Researcher: The target is the flagellar protein FliT from Eubacteriales, possibly one domain of it: MVSCDGILELLKEAASKRIEQILLAEWREKKDFYQREGQRRDELLGRLNDVEKQLFEEYMETILEGNNEKELAIYQNGFLDGIYAAKTIQNMKKN

The starting binder is an antibody Fv: VH: QVQLVQSGAEVKKPGASVKVSCKAFGYTFTNYFMHWVRQAPGQGLEWVGWIHPYYGVSRYAQKFQGRVTMTRDTSISTAYMELSRLRSDDTAVYYCARDSRYYSGYWDSWGQGTMVTVSS VL: DIQMTQSPSSVSASVGDRVTIACQASQYDDYSYNWYQQRPGKAPQLLIYAASHLKSGVPSRFSGSGSGTDFTLTINSLQPEDFATYYCQQFDPEPITFGGGTKLEIK

Predicted structure:
Amino acid sequence: MVSCDGILELLKEAASKRIEQILLAEWREKKDFYQREGQRRDELLGRLNDVEKQLFEEYMETILEGNNEKELAIYQNGFLDGIYAAKTIQNMKKN
Amino acid sequence: QVQLVQSGAEVKKPGASVKVSCKAFGYTFTNYFMHWVRQAPGQGLEWVGWIHPYYGVSRYAQKFQGRVTMTRDTSISTAYMELSRLRSDDTAVYYCARDSRYYSGYWDSWGQGTMVTVSS
Amino acid sequence: DIQMTQSPSSVSASVGDRVTIACQASQYDDYSYNWYQQRPGKAPQLLIYAASHLKSGVPSRFSGSGSGTDFTLTINSLQPEDFATYYCQQFDPEPITFGGGTKLEIK
């Protein structure tokens, strides 16, 4: 029998898979945009010395880390908001 | 400096399993996809699959589905590939490679490779 | 699955020569093609992405071109360090596939 902890782990796994699906779909829909981004990044990197390249890469790392956290937070809060909204609608029907 | 360091060579018998590790240095491990590619002696490159280290989600080439598992331990910035029910044609060098641009084939850093030899 | 047919399988050339390596995809897809160089005993290294864009730090004697299903890598004025094996790659859709490789040998 699946415990409460086991159910929570299954929900987390499903959320992770769903987030990955959404991100891949967005990437595939907007390949032209991401190709242009890459070209502009390479043009910039081509003009930077080694110290400047290191600083730029550290900057990009920080942005990516923040994006991952935002993606997860947005999805989790949207899911919880959806549950709350459904419960609120059901309570209104009782009245 | 970005660097991927893989575990040492392995010799296995048919039917066994192998688990290859890939430790990342010099960047935020969870920011980028990690791919696994193999190369049989004297042959070309064959993609095995990828893992997204932040979410822990992975995708495998159909050929390996059911025999490969890709995992990671974010606390030590290490990715793993485990291949089970080994056969002689699994003999190859196995590489990990970082995709530094989201899902792009822009694999700018590779591990040194891990030779896995399957023989009786 | 996209089959990547790469030709020739080997080329013998001299320092200073111009070499062209061809790759053909089995069906049209979007422009998700890259080129890699592999020296003996080493891991592959990215040269060209999105069919025609040089990775930062790759010498300008390398160039890529092509559209649809036909792609080429050209090396102008070969240098001693260019003698290696070259692979084309298609990265979307999955599975990611590589050409069979072209071994570029001196002479």

Where do they meet?

Modeller: On a helical surface where Leu24, Trp27 and Leu64 lie among acidic Glu20, Asp42 and Glu61 and basic Arg28 and Lys31. Target residues have no prefix, while H: and L: mark the binder's heavy and light chains, each numbered sequentially. Every structure and binding outcome here is computed rather than measured.

Researcher: The first design combines H:Tyr55Val, H:Arg59Glu and L:Asp92Tyr. In CDR-H2, H:Tyr55 rests on Ser16 and Ile19 and hydrogen-bonds to Glu71, while H:Arg59 grazes Leu24. In CDR-L3, L:Asp92 forms salt bridges with Arg28 and Lys31. How is the interaction altered?

Modeller: It is predicted to be greatly diminished, so the start remains the running best. No reliable pose emerges. Losing the ring or the salt bridges could be responsible, but this design cannot separate the changes.

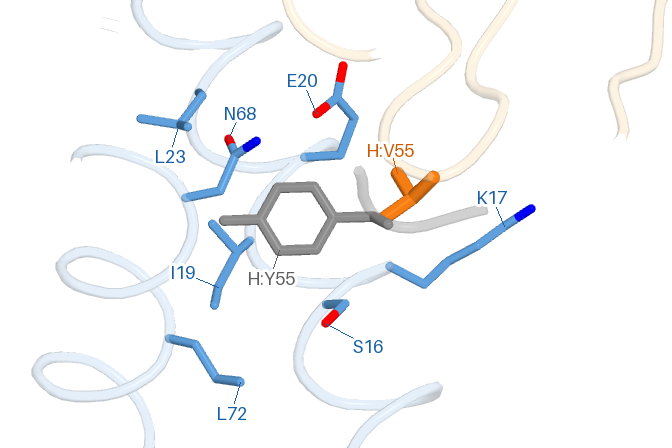
H:Tyr55Val near Ser16 and Ile19, with the old side chain gray, the new one orange and target residues blue. Throughout, dashed lines are the polar contacts of just the one model drawn; the text counts only contacts that most of the models share.

Researcher: Is L:Asp92Lys, replacing that partner of Arg28 and Lys31, bad news for binding?

Modeller: Yes, predicted binding suffers badly, again without a dependable pose. Lysine probably turns attraction to two positive side chains into repulsion.

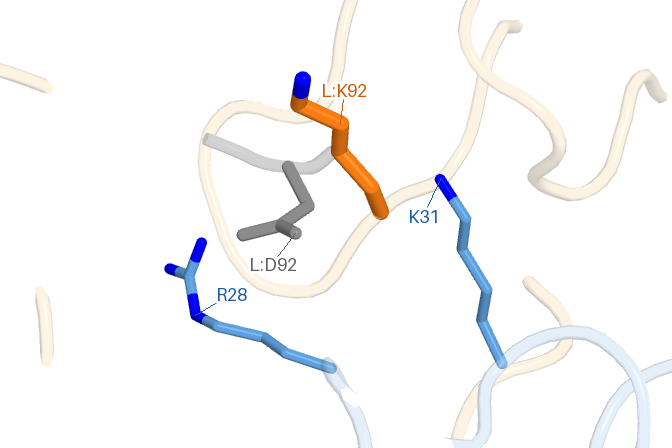
L:Asp92Lys beside Arg28 and Lys31.

Researcher: H:Thr28 in CDR-H1 hydrogen-bonds to Glu61 through both backbone and side chain. Does H:Thr28Ile help or hurt?

Modeller: It helps in the prediction and joins the running best. Isoleucine keeps the backbone bond and lies against Glu61 and Glu65, while H:His52 gains contact with Glu20. Covering the glutamates' carbon stems apparently outweighs the lost hydroxyl.

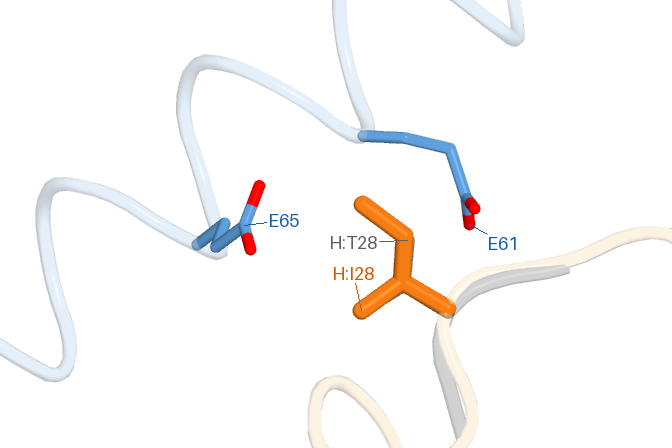
H:Thr28Ile beside Glu61 and Glu65.

Researcher: H:Tyr106 in CDR-H3 only brushes Asp42. Say whether H:Tyr106Gln hurts or helps.

Modeller: Neither: computed binding is similar, and the change is not kept. Glutamine also just brushes Asp42. Nearby, H:Arg101 trades its Asp42 salt bridge for one with Glu37, so gains and losses may cancel.

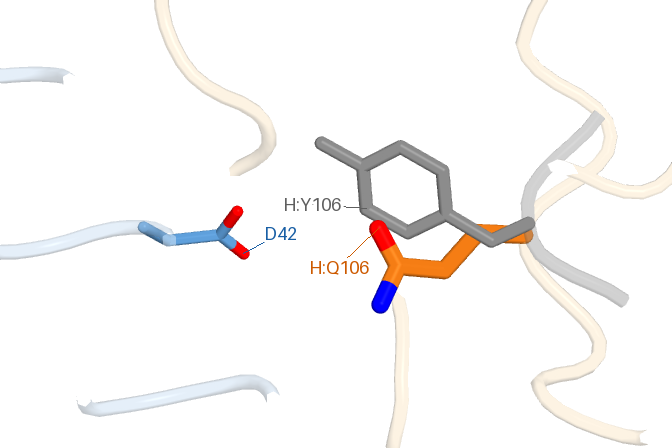
H:Tyr106Gln near Asp42.

Researcher: In the running best, H:Arg101 in CDR-H3 pairs with Asp42, bonds to the Gly38 backbone and lies against the like-charged Arg41. Should H:Arg101Ser go into affinity maturation?

Modeller: No, it is predicted to undermine binding severely, leaving no trustworthy pose. Any relief from repulsion seems outweighed by losing the long side chain, though which of its contacts matters is unclear.

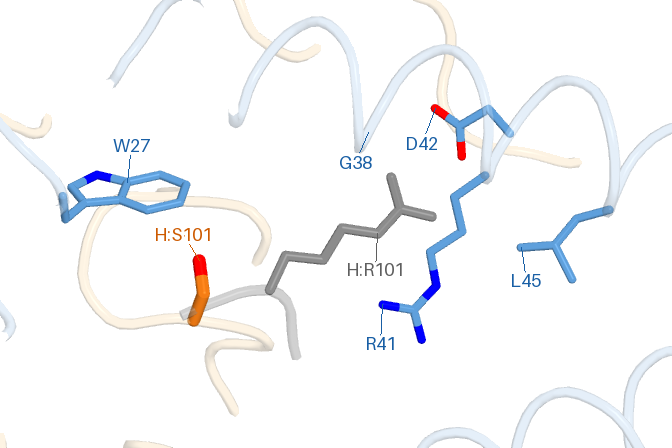
H:Arg101Ser laid onto the earlier pose, near Gly38, Arg41 and Asp42.

Researcher: H:Tyr27 in CDR-H1 hardly reaches Glu61. Could H:Tyr27Ala give a tighter hold?

Modeller: No, the modelled hold is far looser. Alanine grazes Glu57, the pose shifts, and H:Ile28 and H:Asn31 lose bonds to Glu61 as neighbours gain others. The tyrosine may support the loop's shape despite making little direct contact.

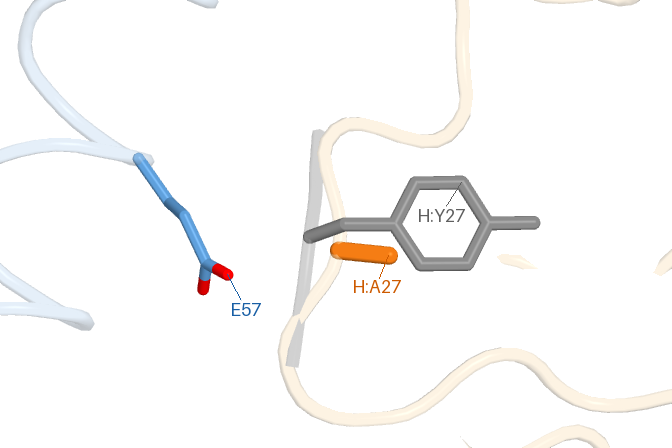
H:Tyr27Ala near Glu57, with the old binder laid onto the new pose.

Researcher: H:Tyr54 in CDR-H2 rests on Asn68. What does H:Tyr54Arg do to the interaction?

Modeller: The predicted interaction is sharply diminished. Arginine still meets Asn68 and even adds a salt bridge to Glu71, but H:Asn31 loses its bond to the Glu65 backbone and H:Val57 leaves Ser16. The ring may help seat the surrounding loops.

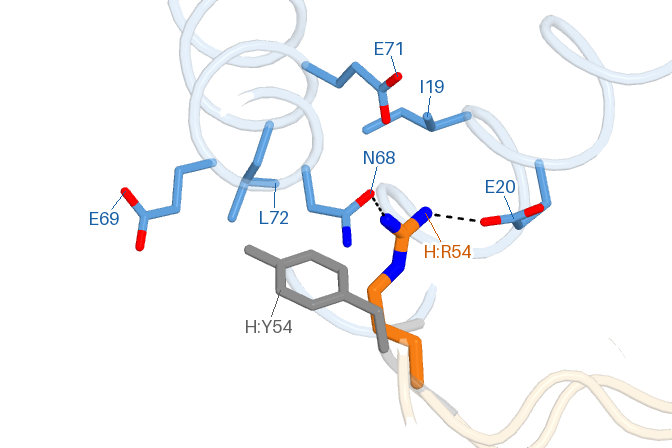
H:Tyr54Arg near Asn68, Glu71 and Leu72.

Researcher: Next come H:His52Asn, H:Gly105Asn and H:Tyr106Gln together. The CDR-H2 histidine lies against Glu20; in CDR-H3, the glycine has no steady contact and the tyrosine brushes Asp42. Is this bad news?

Modeller: No, good news: predicted binding rises, and all three enter the running best. H:Asn52 hydrogen-bonds to Glu20, H:Asn105 to Trp27 and H:Gln106 to Asp42, although H:Arg101 loses its salt bridge. Amides plausibly suit these hydrogen-bonding partners, but no single change can take the credit.

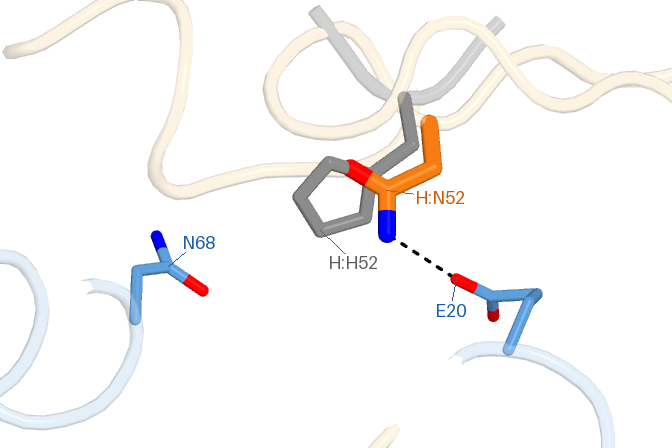
H:His52Asn near Glu20 and Asn68.

Researcher: L:His53 in CDR-L2 touches Gln39 and hydrogen-bonds to it. Does L:His53Arg help or hurt?

Modeller: Neither, by prediction, so histidine stays. Arginine remains against Gln39 and bonds to the Gln35 backbone instead, apparently an even trade.

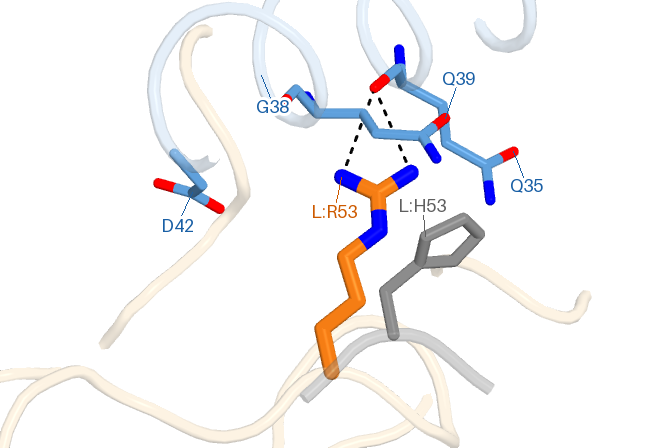
L:His53Arg near Gln35 and Gln39.

Researcher: H:Thr30 bonds to Asn68 through its backbone. H:Asn31 bonds to Glu61 and Glu65 and touches Leu64. H:Tyr102 bonds to Glu20 and rests on Leu23 and Trp27. Say whether combining H:Thr30Gln, H:Asn31Arg and H:Tyr102Lys hurts or helps.

Modeller: It hurts predicted binding. H:Gln30 has no stable contact, H:Arg31 keeps only Leu64, and H:Lys102 merely skims the target. Lost CDR-H1 hydrogen bonds and lost CDR-H3 aromatic packing could both contribute.

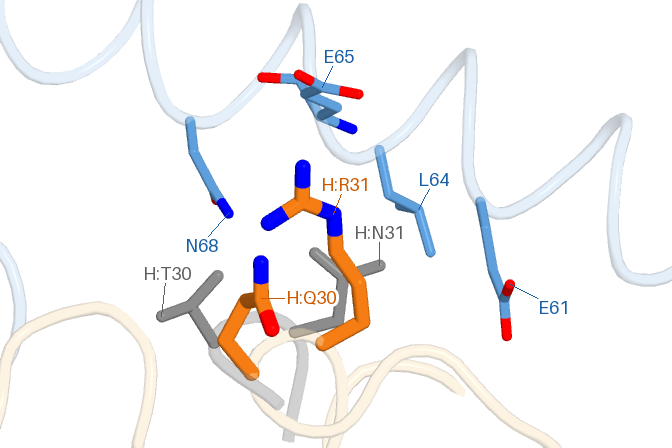
H:Asn31Arg and H:Thr30Gln near Glu61, Leu64, Glu65 and Asn68.

Researcher: L:Asp92 now touches Trp27 as well as pairing with Arg28 and Lys31. Does L:Asp92Ser belong in affinity maturation?

Modeller: No, it is expected to undermine binding. Serine keeps the Trp27 contact but neither salt bridge. Together with the lysine result, this suggests that the negative charge itself matters.

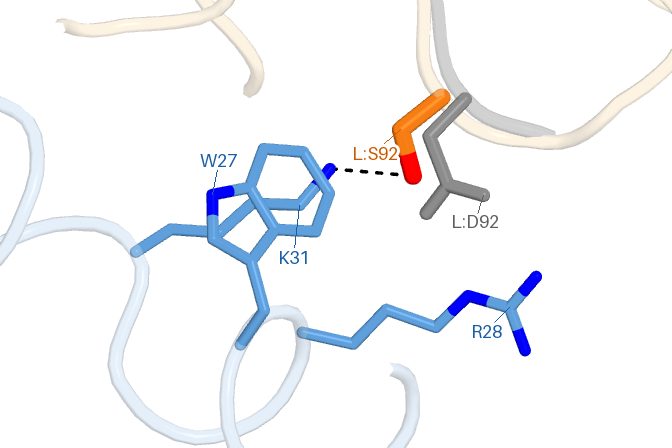
L:Asp92Ser beside Trp27, Arg28 and Lys31.

Researcher: Could H:Tyr54Gly, removing the ring that rests on Asn68, tighten the hold?

Modeller: No, the computed hold is looser. Glycine's backbone bonds to Asn68, but H:Ile28 and H:Asn31 lose their bonds to Glu61. Again, the ring seems to help position neighbouring CDR-H1.

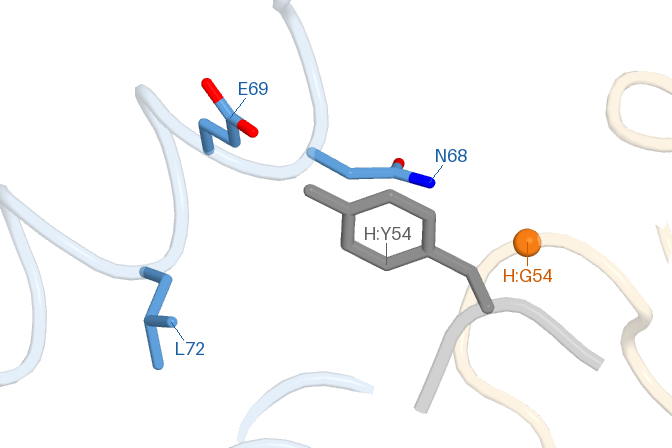
H:Tyr54Gly near Asn68, Glu69 and Leu72.

Researcher: H:Tyr54Arg comes up on the present running best, where tyrosine still meets Asn68. How does it alter the interaction here?

Modeller: The modelled interaction is greatly diminished. Arginine touches Asn68 without a salt bridge, and the same Glu61 bonds disappear. It fares worse than glycine, perhaps because a long charged chain adds disruption beyond removing the ring.

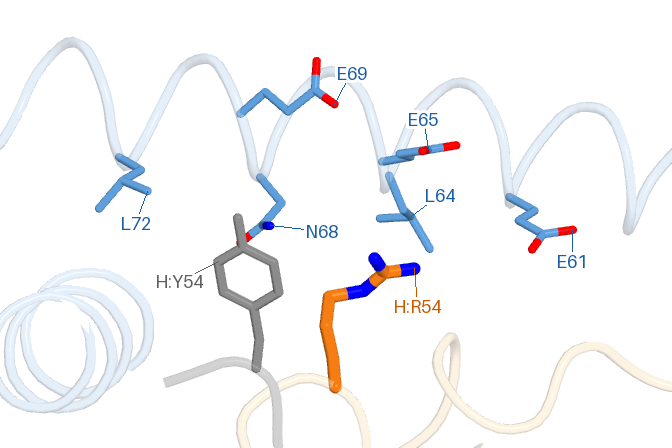
H:Tyr54Arg with Glu61, Glu65 and Asn68.

Researcher: H:Phe33 in CDR-H1 sits against Glu20. Is H:Phe33Tyr bad news?

Modeller: No, predicted binding rises, and the change joins the running best. The ring keeps its contact while the added hydroxyl bonds to Glu20, probably supplying a donor for the carboxylate at no cost in packing.

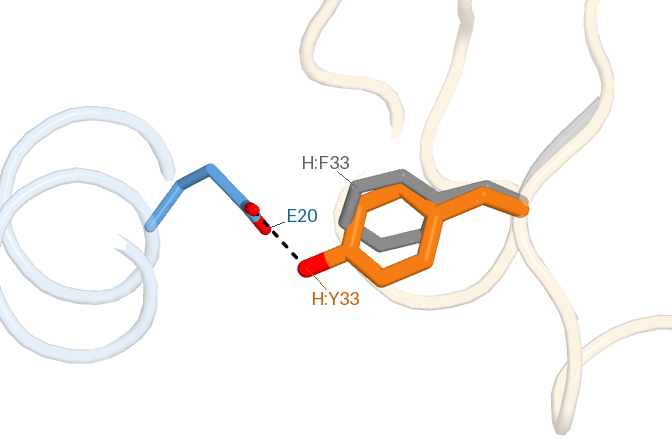
H:Phe33Tyr beside Glu20.

Researcher: H:Tyr103 in CDR-H3 now nestles among Glu37, Gly38, Arg41, Met60 and Leu64. Does H:Tyr103Phe help or hurt?

Modeller: Neither, as computed, so tyrosine stays. Phenylalanine meets the same residues, suggesting that the ring does the work here and the hydroxyl is dispensable.

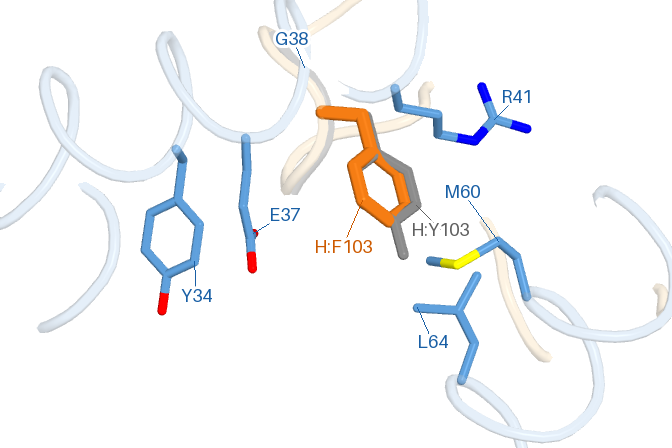
H:Tyr103Phe among Glu37, Gly38, Arg41, Met60 and Leu64.

Researcher: H:Tyr103 occupies that patch, H:Tyr54 meets Asn68, and H:Gln106 now only grazes Gly38 and Asp42. Say whether H:Tyr54Arg, H:Tyr103Phe and H:Gln106Tyr together hurt or help.

Modeller: They hurt predicted binding greatly. H:Arg54 bonds to the Asn68 backbone, H:Phe103 moves to Leu24 and Trp27, and H:Tyr106 bonds to Asp42, while CDR-H1 loses contacts. Arginine is the likeliest cause given its effect alone, though the others may contribute.

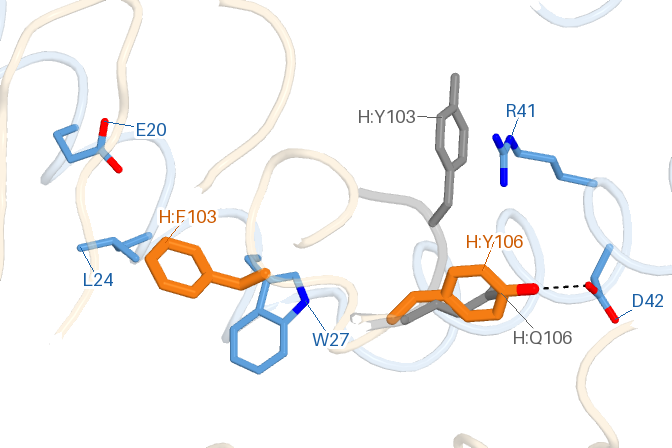
H:Tyr103Phe and H:Gln106Tyr near Leu24, Trp27 and Asp42, with the old binder laid onto the new pose.

Researcher: H:Asn52 bonds to Glu20, H:Tyr54 rests on Asn68, and H:Asn105 bonds to Trp27. Should H:Asn52His, H:Tyr54Arg and H:Asn105Leu go into affinity maturation together?

Modeller: No, they are predicted to weaken binding severely. Histidine has no steady contact, arginine stays on Asn68, and leucine touches Trp27 without bonding. Losing the amide bonds may add to arginine's cost, but their share is unknown.

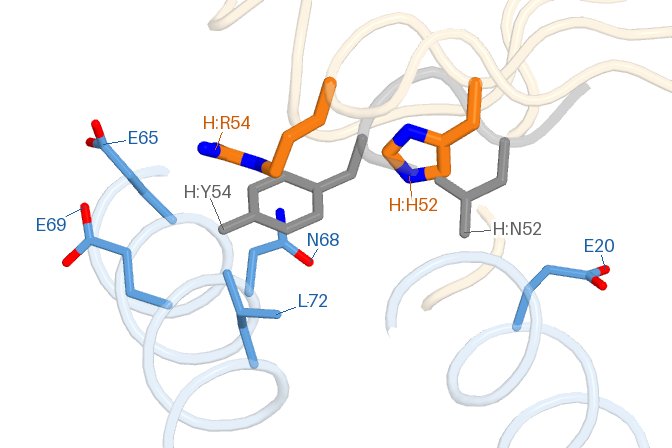
H:Tyr54Arg and H:Asn52His near Glu20 and Asn68.

Researcher: H:Asn31 bonds to Glu61 and Glu65, H:Asn105 to Trp27, and L:His53 to Gln39. Could H:Asn31Ser, H:Asn105Asp and L:His53Arg together give a tighter hold?

Modeller: No, the predicted hold is looser. Serine keeps only a Leu64 contact, aspartate loses Trp27, and arginine preserves the Gln39 bond. Since L:His53Arg alone makes little difference, losing one or both asparagines is the likelier cause.

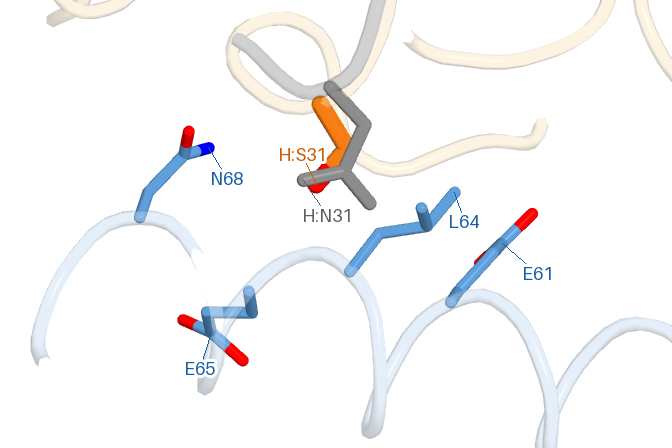
H:Asn31Ser near Glu61, Leu64 and Glu65.

Researcher: Which design is best overall?

Modeller: The one carrying H:Thr28Ile, H:Phe33Tyr, H:His52Asn, H:Gly105Asn and H:Tyr106Gln. Its interface is confidently modelled, and it is predicted to bind far better than the start.

Its sequence is: VH: QVQLVQSGAEVKKPGASVKVSCKAFGYIFTNYYMHWVRQAPGQGLEWVGWINPYYGVSRYAQKFQGRVTMTRDTSISTAYMELSRLRSDDTAVYYCARDSRYYSNQWDSWGQGTMVTVSS VL: DIQMTQSPSSVSASVGDRVTIACQASQYDDYSYNWYQQRPGKAPQLLIYAASHLKSGVPSRFSGSGSGTDFTLTINSLQPEDFATYYCQQFDPEPITFGGGTKLEIK

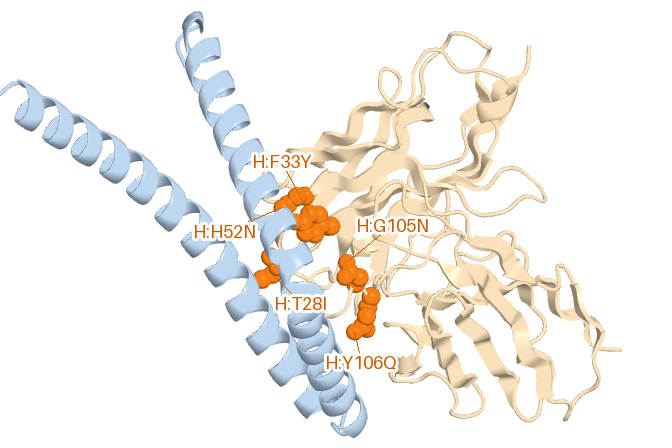
The final complex, with the target pale blue, the binder pale orange and side chains that differ from the start as orange spheres.

Researcher: What does this target want from a binder?

Modeller: The predictions favor neutral hydrogen-bond donors and close packing around its glutamates: H:Tyr33 and H:Asn52 at Glu20, and H:Asn31 with hydrophobic H:Ile28 at Glu61 and Glu65. They favor an amide at H:105 against Trp27, though the evidence for each asparagine comes from combined changes. Rings suit H:54 against Asn68 and H:103 against Met60 and Leu64, and an acid suits L:92 opposite Arg28 and Lys31.

They also favor keeping H:Tyr27, probably for loop support, and H:Arg101, which ends up against Trp27. L:53 and H:106 tolerate the single changes tried. The things to avoid are removing or reversing the charge at L:92, putting arginine or glycine at H:54, and assuming that an added salt bridge makes up for disturbing the hydrogen bonds of CDR-H1.